Target, a PadR family transcriptional regulator from Glutamicibacter (possibly a single domain of the protein): MLEQREKIATNIRKGVLEYCVLGSLASEDKYGLELAEELTKLHLTAGEGSLYPLLARMKTAGLVETRWEEGGAGRKRKYYSITDRGRVMLKEFRAVWADITEQVEQLLGGQDGEAS

Starting design, a 69-residue minibinder: SEEEARVEFLVYEVENLDPARTTPDEVVALLKRLGGRRAARRAIEELLRDPGFPNRAFMAEVRRAFLAQ

A model of the two together, with the target as the first chain:
Amino acid sequence: MLEQREKIATNIRKGVLEYCVLGSLASEDKYGLELAEELTKLHLTAGEGSLYPLLARMKTAGLVETRWEEGGAGRKRKYYSITDRGRVMLKEFRAVWADITEQVEQLLGGQDGEAS
Amino acid sequence: SEEEARVEFLVYEVENLDPARTTPDEVVALLKRLGGRRAARRAIEELLRDPGFPNRAFMAEVRRAFLAQ
Repeated sequence: MLEQREKIATNIRKGVLEYCVLGSLASEDKYGLELAEELTKLHLTAGEGSLYPLLARMKTAGLVETRWEEGGAGRKRKYYSITDRGRVMLKEFRAVWADITEQVEQLLGGQDGEAS
Repeated sequence: SEEEARVEFLVYEVENLDPARTTPDEVVALLKRLGGRRAARRAIEELLRDPGFPNRAFMAEVRRAFLAQ
């Protein structure tokens, strides 16, 4: 039973993960490891290994950008920030998500508690 | 190709680690575990050639550790 629930959740998370990254970065710029830790803590990703290819694709799509910042010991760490295009995409996602959530609830919910 | 995708994956993994908290031997072990010896070698060489990658001295140490095995 718990295994079936987790399979369903995994499929849903795959469809929303990109926008969760944008939402996290809209709050503040972050290192890749900080992003991975936050999303894992919220159970939005299965592990850090899948996040970095996604970040690379999001950069190519112009949704995020990167810079190298001082990370200690004379070495640099890769920092991510949301772009204006990324903010537009996040806003669109919020509207789509609200609509889809309402539609699913109408189909599955008790609002049609009438017989037949 | 599958190997090219694997090399890209390894490059991204190295770009997002904290090299100040990771030894060259640990990076070699990680790369070999995730992609195998051939892909690990290619990823190391790609990072050393990338003008946008700043931690070159560290990556040179990684290459040295890789070749010593």

The site has a helical part, comprising target G32, L33, E48, G49, Y52, P53 and A56, and a strand part, comprising target W68, G71, G72, R75, K76, R77, K78 and Y80. Target Y31 lies in a loop. In the starting design, the binder's first helix presents F9, Y12, E13, E15 and N16, and the following loop adds D18 and P19. A later binder loop, G52 to N55, and F58 in the fourth helix lie against the target's strands. All structures and binding effects described here are computed, and none is measured experimentally.

## Variant 1: F58W

F58W is flagged as probably binding far more loosely than the running best, here the starting design. Binder F58 rests against target R75, and with tryptophan in its place the complex can no longer be modelled with confidence. Tryptophan generally stacks well on arginine, so the difficulty may be the bulk of its double ring, although there is no reliable structure to confirm this. F58 stays.

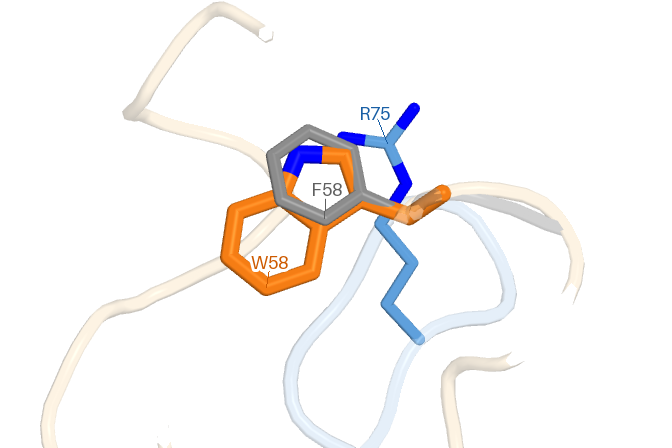
F58W beside target R75, with the variant laid onto the earlier design's pose; the old side chain is gray, the new one orange and the target's residues blue. These views use one predicted model apiece and draw its polar contacts as dashes; the text counts only contacts that most of the models share.

## Variant 2: Y12W/P19D

With Y12W/P19D engineered in, the binder is predicted to be a looser partner for the target. Binder Y12 lies across target Y52, P53 and A56, whereas W12 keeps A56 and trades the others for target L55 and Y80. In the loop, D19 retains the backbone hydrogen bond to target R75 but lacks proline's packing against it.

Binder F9 also leaves target G49, while binder D18 meets target Y31 and the backbones of binder A20 and T22 bond to target R75. The new contacts apparently do not make up for those lost. Either mutation could be responsible, and neither is kept.

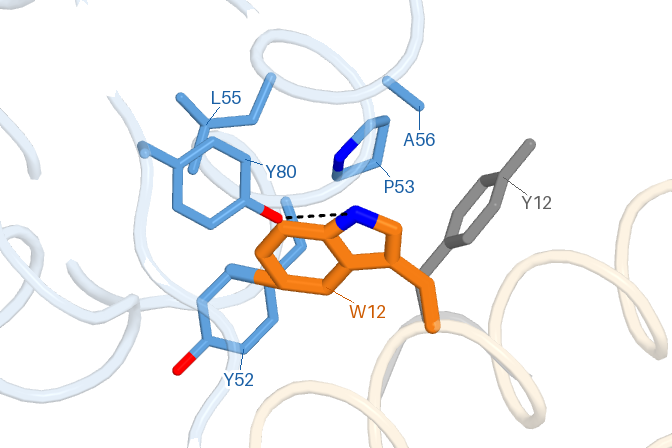
Y12W with target Y52, P53, L55, A56 and Y80.

## Variant 3: F53Y/F58Y

Adding F53Y/F58Y should make binding tighter in the model. Each mutation puts a hydroxyl on an existing ring, and each ring keeps its partner: binder Y53 lies on target W68, and binder Y58 on target R75. The new contacts appear at binder N16, which now packs against target G32 and forms a backbone-to-backbone hydrogen bond with target L33.

This suggests that the binder seats itself better as a whole, though the effect cannot be assigned to either tyrosine. Both are carried forward in the new running best.

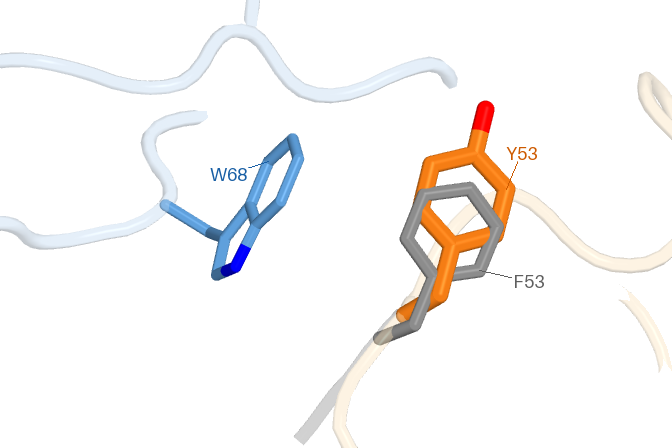
F53Y with target W68.

## Variant 4: F9L

Following F9L, the binder is predicted to hold the target more strongly. In the first helix, binder F9 touches target G49 and P53. The smaller L9 touches only P53, and further along the interface binder P19 gains packing against target K76.

Leucine is well suited to a helix and still offers a nonpolar surface to the proline ring. It may let the binder settle more comfortably than phenylalanine does, which would explain an improvement despite the lost contact. L9 joins the running best.

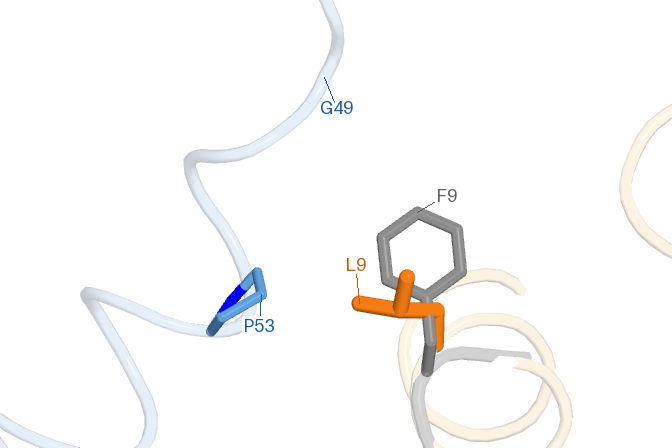
F9L with target G49 and P53.

## Variant 5: Y53R/Y58W

For the Y53R/Y58W variant, predicted binding strength shrinks sharply. The tyrosines that cover target W68 and R75 are both replaced, and no dependable bound arrangement emerges. Tryptophan at binder position 58 has already had this effect alone, so it may be sufficient here, and little can be concluded about arginine at position 53. Both tyrosines are retained.

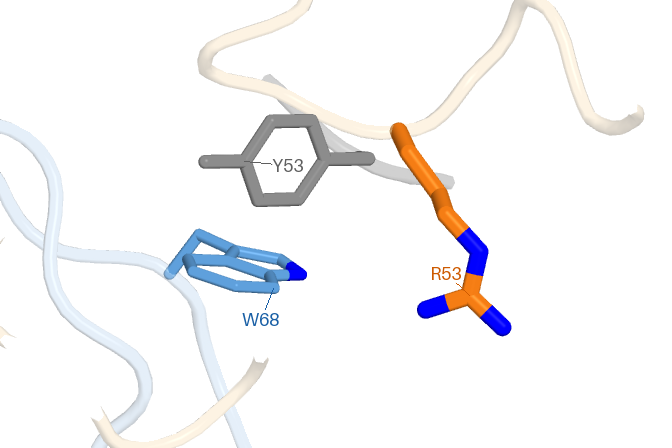
Y53R with target W68.

## Variant 6: P54M

P54M is marked as probably much looser in binding than the running best. Binder P54 fits against both target W68 and K76, and the methionine variant yields no trustworthy model of the complex.

Proline restricts the backbone and presents a compact ring that sits well on an aromatic face. Methionine is also nonpolar, but long and flexible, so the loss plausibly reflects a need for proline's shape or rigidity in this loop. P54 remains.

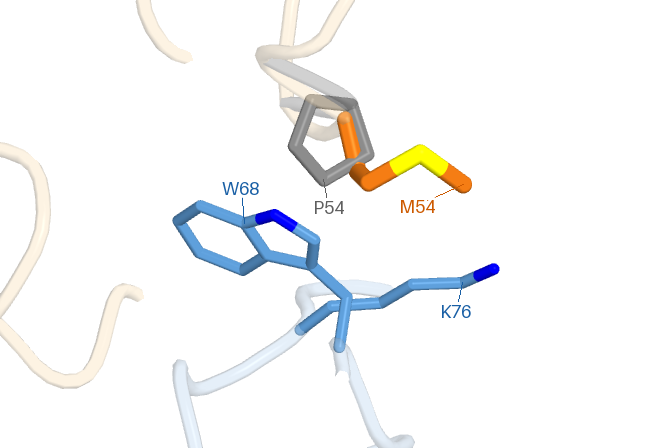
P54M with target W68 and K76, the variant laid onto the earlier design's pose.

## Variant 7: E13Y

If E13Y is built into the binder, the target is expected to find it a tighter partner. Binder E13 packs only against target Y52. Y13 keeps that contact, extends over target E48 and G49, and donates or accepts a hydrogen bond at the backbone of G49.

Glycine leaves the helix surface open, and a flat ring with a polar tip is a good match for such a patch. Removing a negative charge near target E48 may also help. Y13 becomes part of the running best.

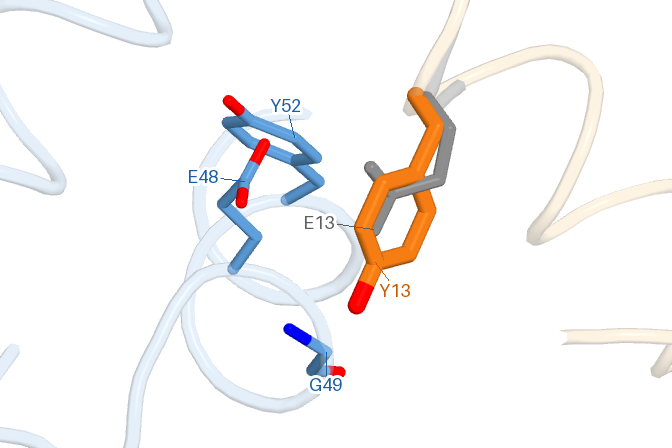
E13Y with target E48, G49 and Y52.

## Variant 8: E15W/L17I

Introducing E15W/L17I should weaken binding, according to the prediction. Binder E15 packs on target W68 and forms a salt bridge with target K78. W15 touches both residues but cannot pair with the lysine's charge. Binder L17 only grazes target Y31, L33 and R77, and I17 grazes Y31 and R77.

The missing salt bridge is the most visible explanation, but the two mutations are not separated. The running best is unchanged.

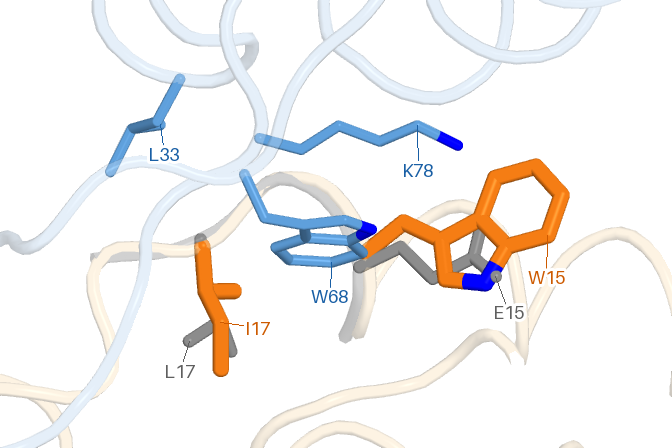
E15W/L17I with target L33, W68 and K78.

## Variant 9: P19S

After P19S, the modelled binder holds the target about as strongly as before. Serine preserves both the backbone hydrogen bond to target R75 and the packing against it, and it exchanges proline's packing on target K76 for a hydrogen bond to that residue's backbone. Binder N55 now packs on K76, and binder D18 gains a hydrogen bond to target Y31.

These exchanges seem to balance, so the proline ring appears replaceable at this position. With no clear gain, P19 is kept.

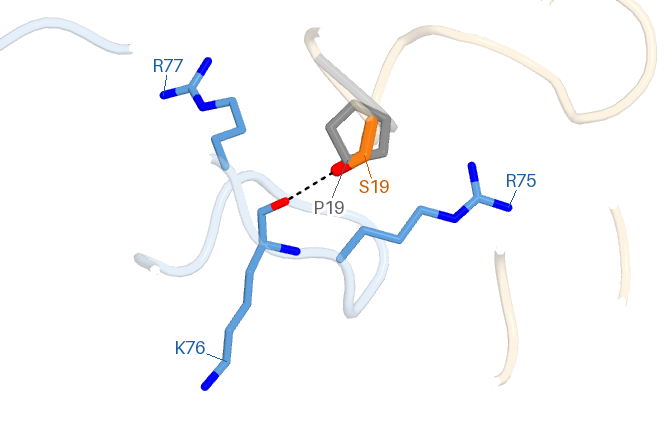
P19S with target R75, K76 and R77.

## Variant 10: L17M

For the L17M variant, computed binding strength persists at roughly the same level. Like leucine, methionine at this binder loop position makes only glancing contact with target Y31, L33 and R77. Swapping nonpolar side chains of similar size at the rim of the interface presumably changes little that the target encounters. L17 stays.

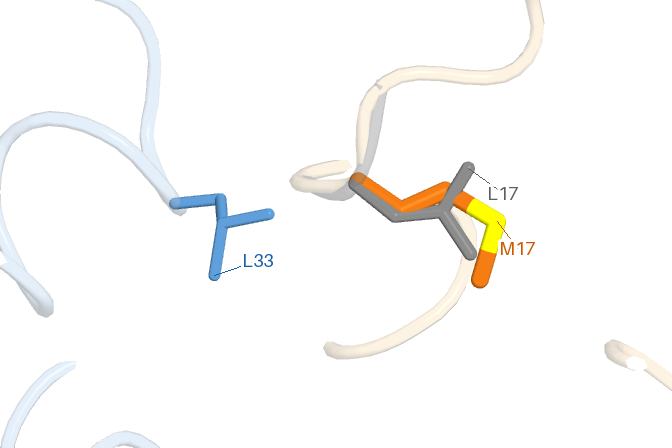
L17M with target L33.

## Variant 11: P19D/G52H

P19D/G52H is flagged as likely to bind far less tightly than the running best. D19 keeps the backbone hydrogen bond to target R75 but loses the packing on target R75 and K76. Binder position 52 hardly reaches target W68 as either glycine or histidine. Elsewhere, binder D18 stops packing on target R77, binder A20 leaves target G72, and binder E61 loses its salt bridge with target R75.

The pattern suggests a loosened grip on the target's strands. Both variants containing P19D fare worse despite the basic residues nearby, but each carries a second mutation, so aspartate is only a suspect. Neither mutation is adopted.

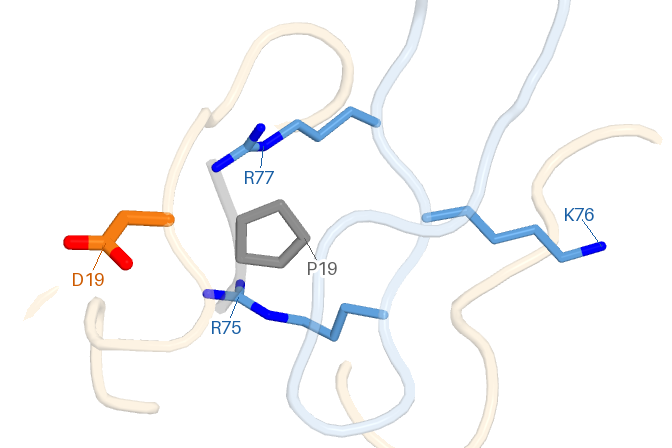
P19D with target R75, K76 and R77.

## Variant 12: Y13W/Y53I

Engineering in Y13W/Y53I is predicted to make the binder a much looser partner. W13 still lies on target E48 and Y52 but gives up tyrosine's packing and hydrogen bond at target G49. Binder I53 makes no consistent contact with the target, whereas Y53 rests on target W68. Binder N55 also loses its packing on target R75.

Tryptophan lacks the hydroxyl, and isoleucine lacks the reach and flat face of a ring. Either deficit could matter, and both tyrosines stay in place.

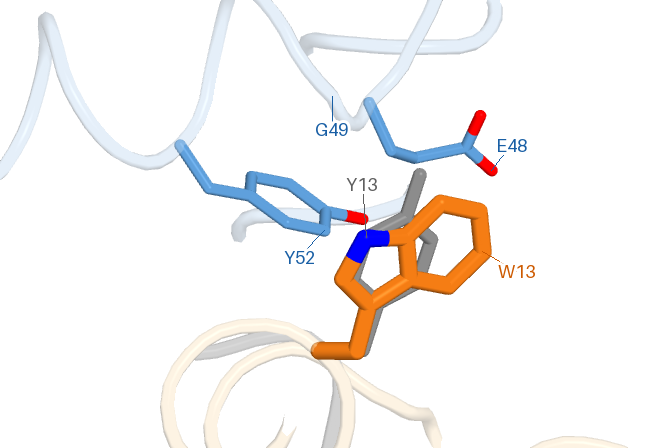
Y13W with target E48, G49 and Y52.

## Variant 13: N16G

Adding N16G is expected to make binding much weaker. Binder N16 packs against target G32, Y52 and Y80 and hydrogen-bonds to Y80. Glycine retains only the backbone-to-backbone bond with target L33. Binder Y12 also loses target P53, although binder R21 gains a hydrogen bond to target Y31.

The asparagine side chain seems to fill a space between the target's helices and strands, and glycine may additionally destabilize the end of the binder's helix. N16 is retained.

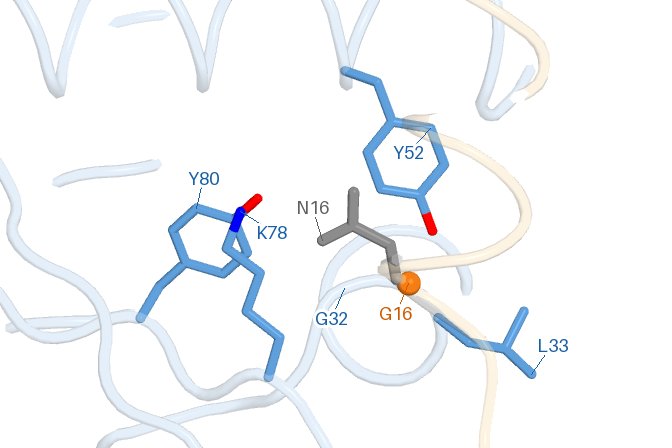
N16G with target G32, L33, Y52, K78 and Y80.

## Variant 14: L17A/Y58F

Following L17A/Y58F, the binder is predicted to bind far more weakly. Binder L17 skims target Y31, L33 and R77, and Y58 lies on target R75, but the variant cannot be placed on the target with confidence.

These contacts do not explain so large a loss, particularly as F58 is accommodated in the starting design. Leucine may support the binder's own loop, or the hydroxyl of Y58 may matter in this background. Neither mutation is carried forward.

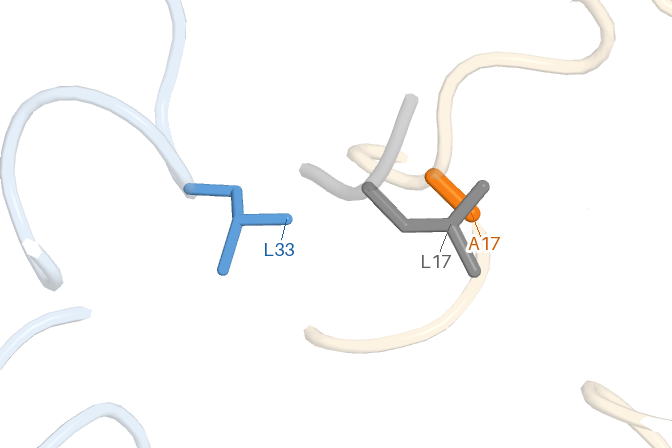
L17A with target L33, the variant laid onto the earlier design's pose.

## Variant 15: G52D

For the G52D variant, predicted affinity holds about level. Aspartate, like glycine at this binder position, scarcely touches target W68, and binder D18 picks up a hydrogen bond to target Y31. The position evidently has room for a small charged side chain but offers it little to engage. G52 is kept.

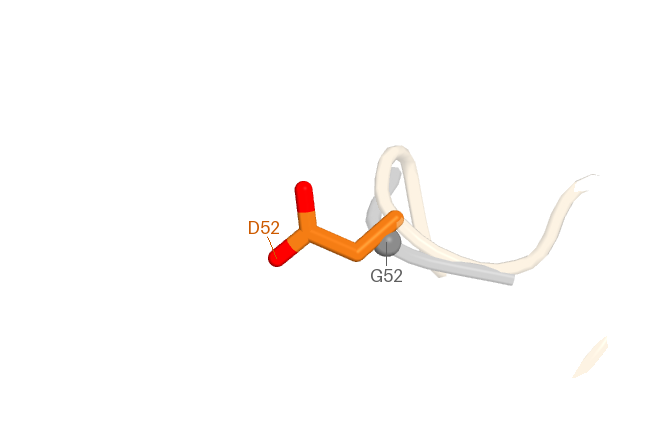
G52D, with no target residue close enough to be drawn.

## Variant 16: E15Q/N16S

E15Q/N16S stands out as probably far looser in binding than the running best. Q15 stays on target W68, but the salt bridge with target K78 becomes a neutral hydrogen bond. S16 keeps the hydrogen bonds to target L33 and Y80 and the contact with target Y52, yet no longer packs on target G32 or Y80. Binder Y12 comes away from target Y52 and P53, while binder D18 and R21 bond to target Y31.

Keeping hydrogen bonds thus seems insufficient when charge pairing and packing are lost, though each mutation's share is unknown. The running best stands.

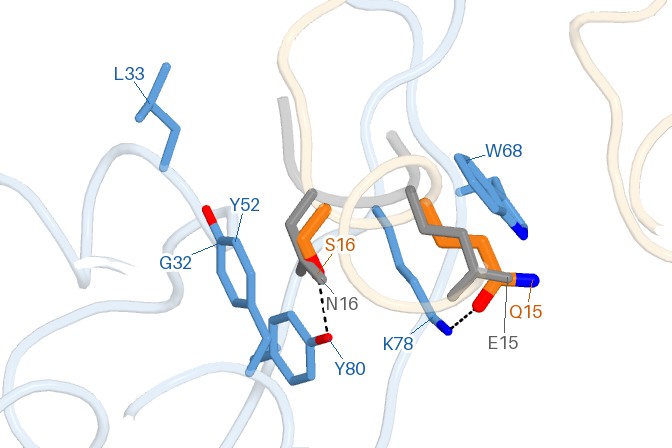
E15Q/N16S with target G32, L33, Y52, W68, K78 and Y80.

## Variant 17: E61K

With E61K in the binder, the target is predicted to find it an essentially unchanged partner. Binder E61, in the fourth helix, forms a salt bridge with target R75, and K61 instead places a positive charge near that arginine.

Tolerance of a charge reversal suggests that this pair contributes little, perhaps because water screens it and lysine can bend away. E61 remains.

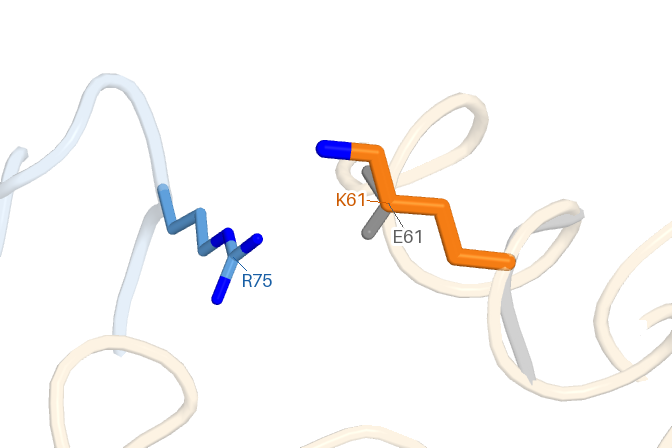
E61K with target R75.

## Variant 18: N16Q

Adding N16Q should make binding much weaker in the model. Glutamine reproduces the asparagine's contacts, packing on target G32, Y52 and Y80 and hydrogen-bonding to target L33 and Y80, so those contacts do not explain the loss.

The one visible difference is that binder Y12 leaves target P53, as it does in the variants with glycine or serine at position 16. Asparagine may have just the length needed to keep the first helix seated. N16 stays.

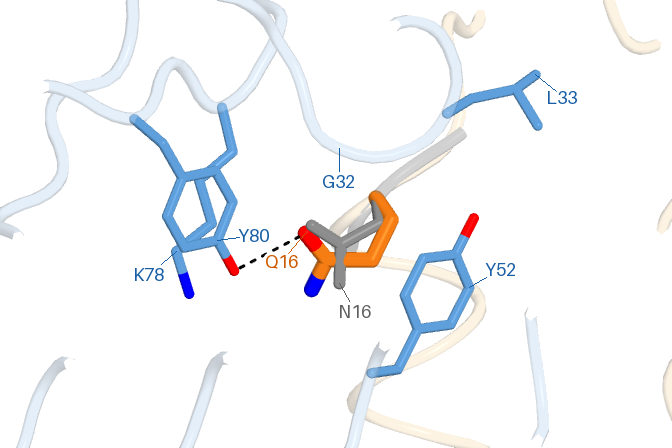
N16Q with target G32, L33, Y52, K78 and Y80.

## The resulting design

The overall best design is variant 7, which carries F9L/E13Y/F53Y/F58Y. It is predicted to bind far better than the starting design, and its interface is modelled with confidence.

Final sequence: SEEEARVELLVYYVENLDPARTTPDEVVALLKRLGGRRAARRAIEELLRDPGYPNRAYMAEVRRAFLAQ

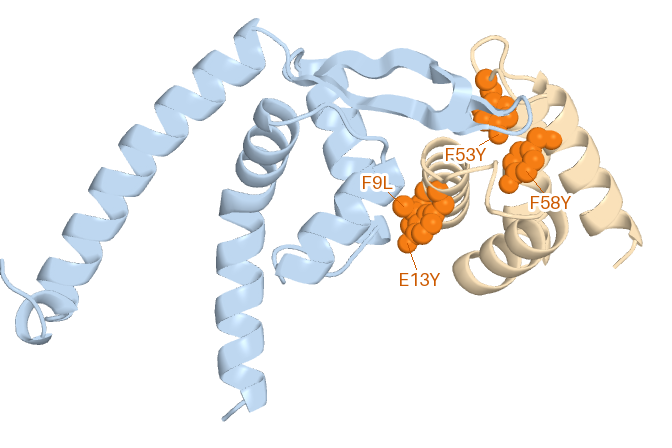
The whole final complex, with the target in pale blue, the binder in pale orange and the side chains that differ from the start as orange spheres.

## What the target wants from a binder

Along the binder's first helix, the predictions favor leucine over phenylalanine at position 9, against target P53, and tyrosine at position 13, covering target E48, G49 and Y52. They strongly favor asparagine at position 16, between target G32, Y52 and Y80, where both removing and lengthening the side chain are costly. Evidence from paired mutations also supports keeping binder Y12 on target Y52, P53 and A56, and binder E15 paired with target K78.

Against the target's strands, the predictions favor proline at binder position 54, on target W68 and K76, and the pair of tyrosines at positions 53 and 58, on target W68 and R75. Binder D18 forms a salt bridge with target R77 but is never varied. There is some latitude at the edges, where L17M, P19S, G52D and E61K each leave predicted binding about the same.

The clearest changes to avoid are tryptophan at position 58, methionine at 54, and glycine or glutamine at 16. Aspartate at 19, alanine at 17, nonaromatic residues at 53, and tryptophan at 12, 13 or 15 are suspect, but are tested only alongside other mutations. Overall, the predictions favor side chains of closely matched size and shape over added bulk.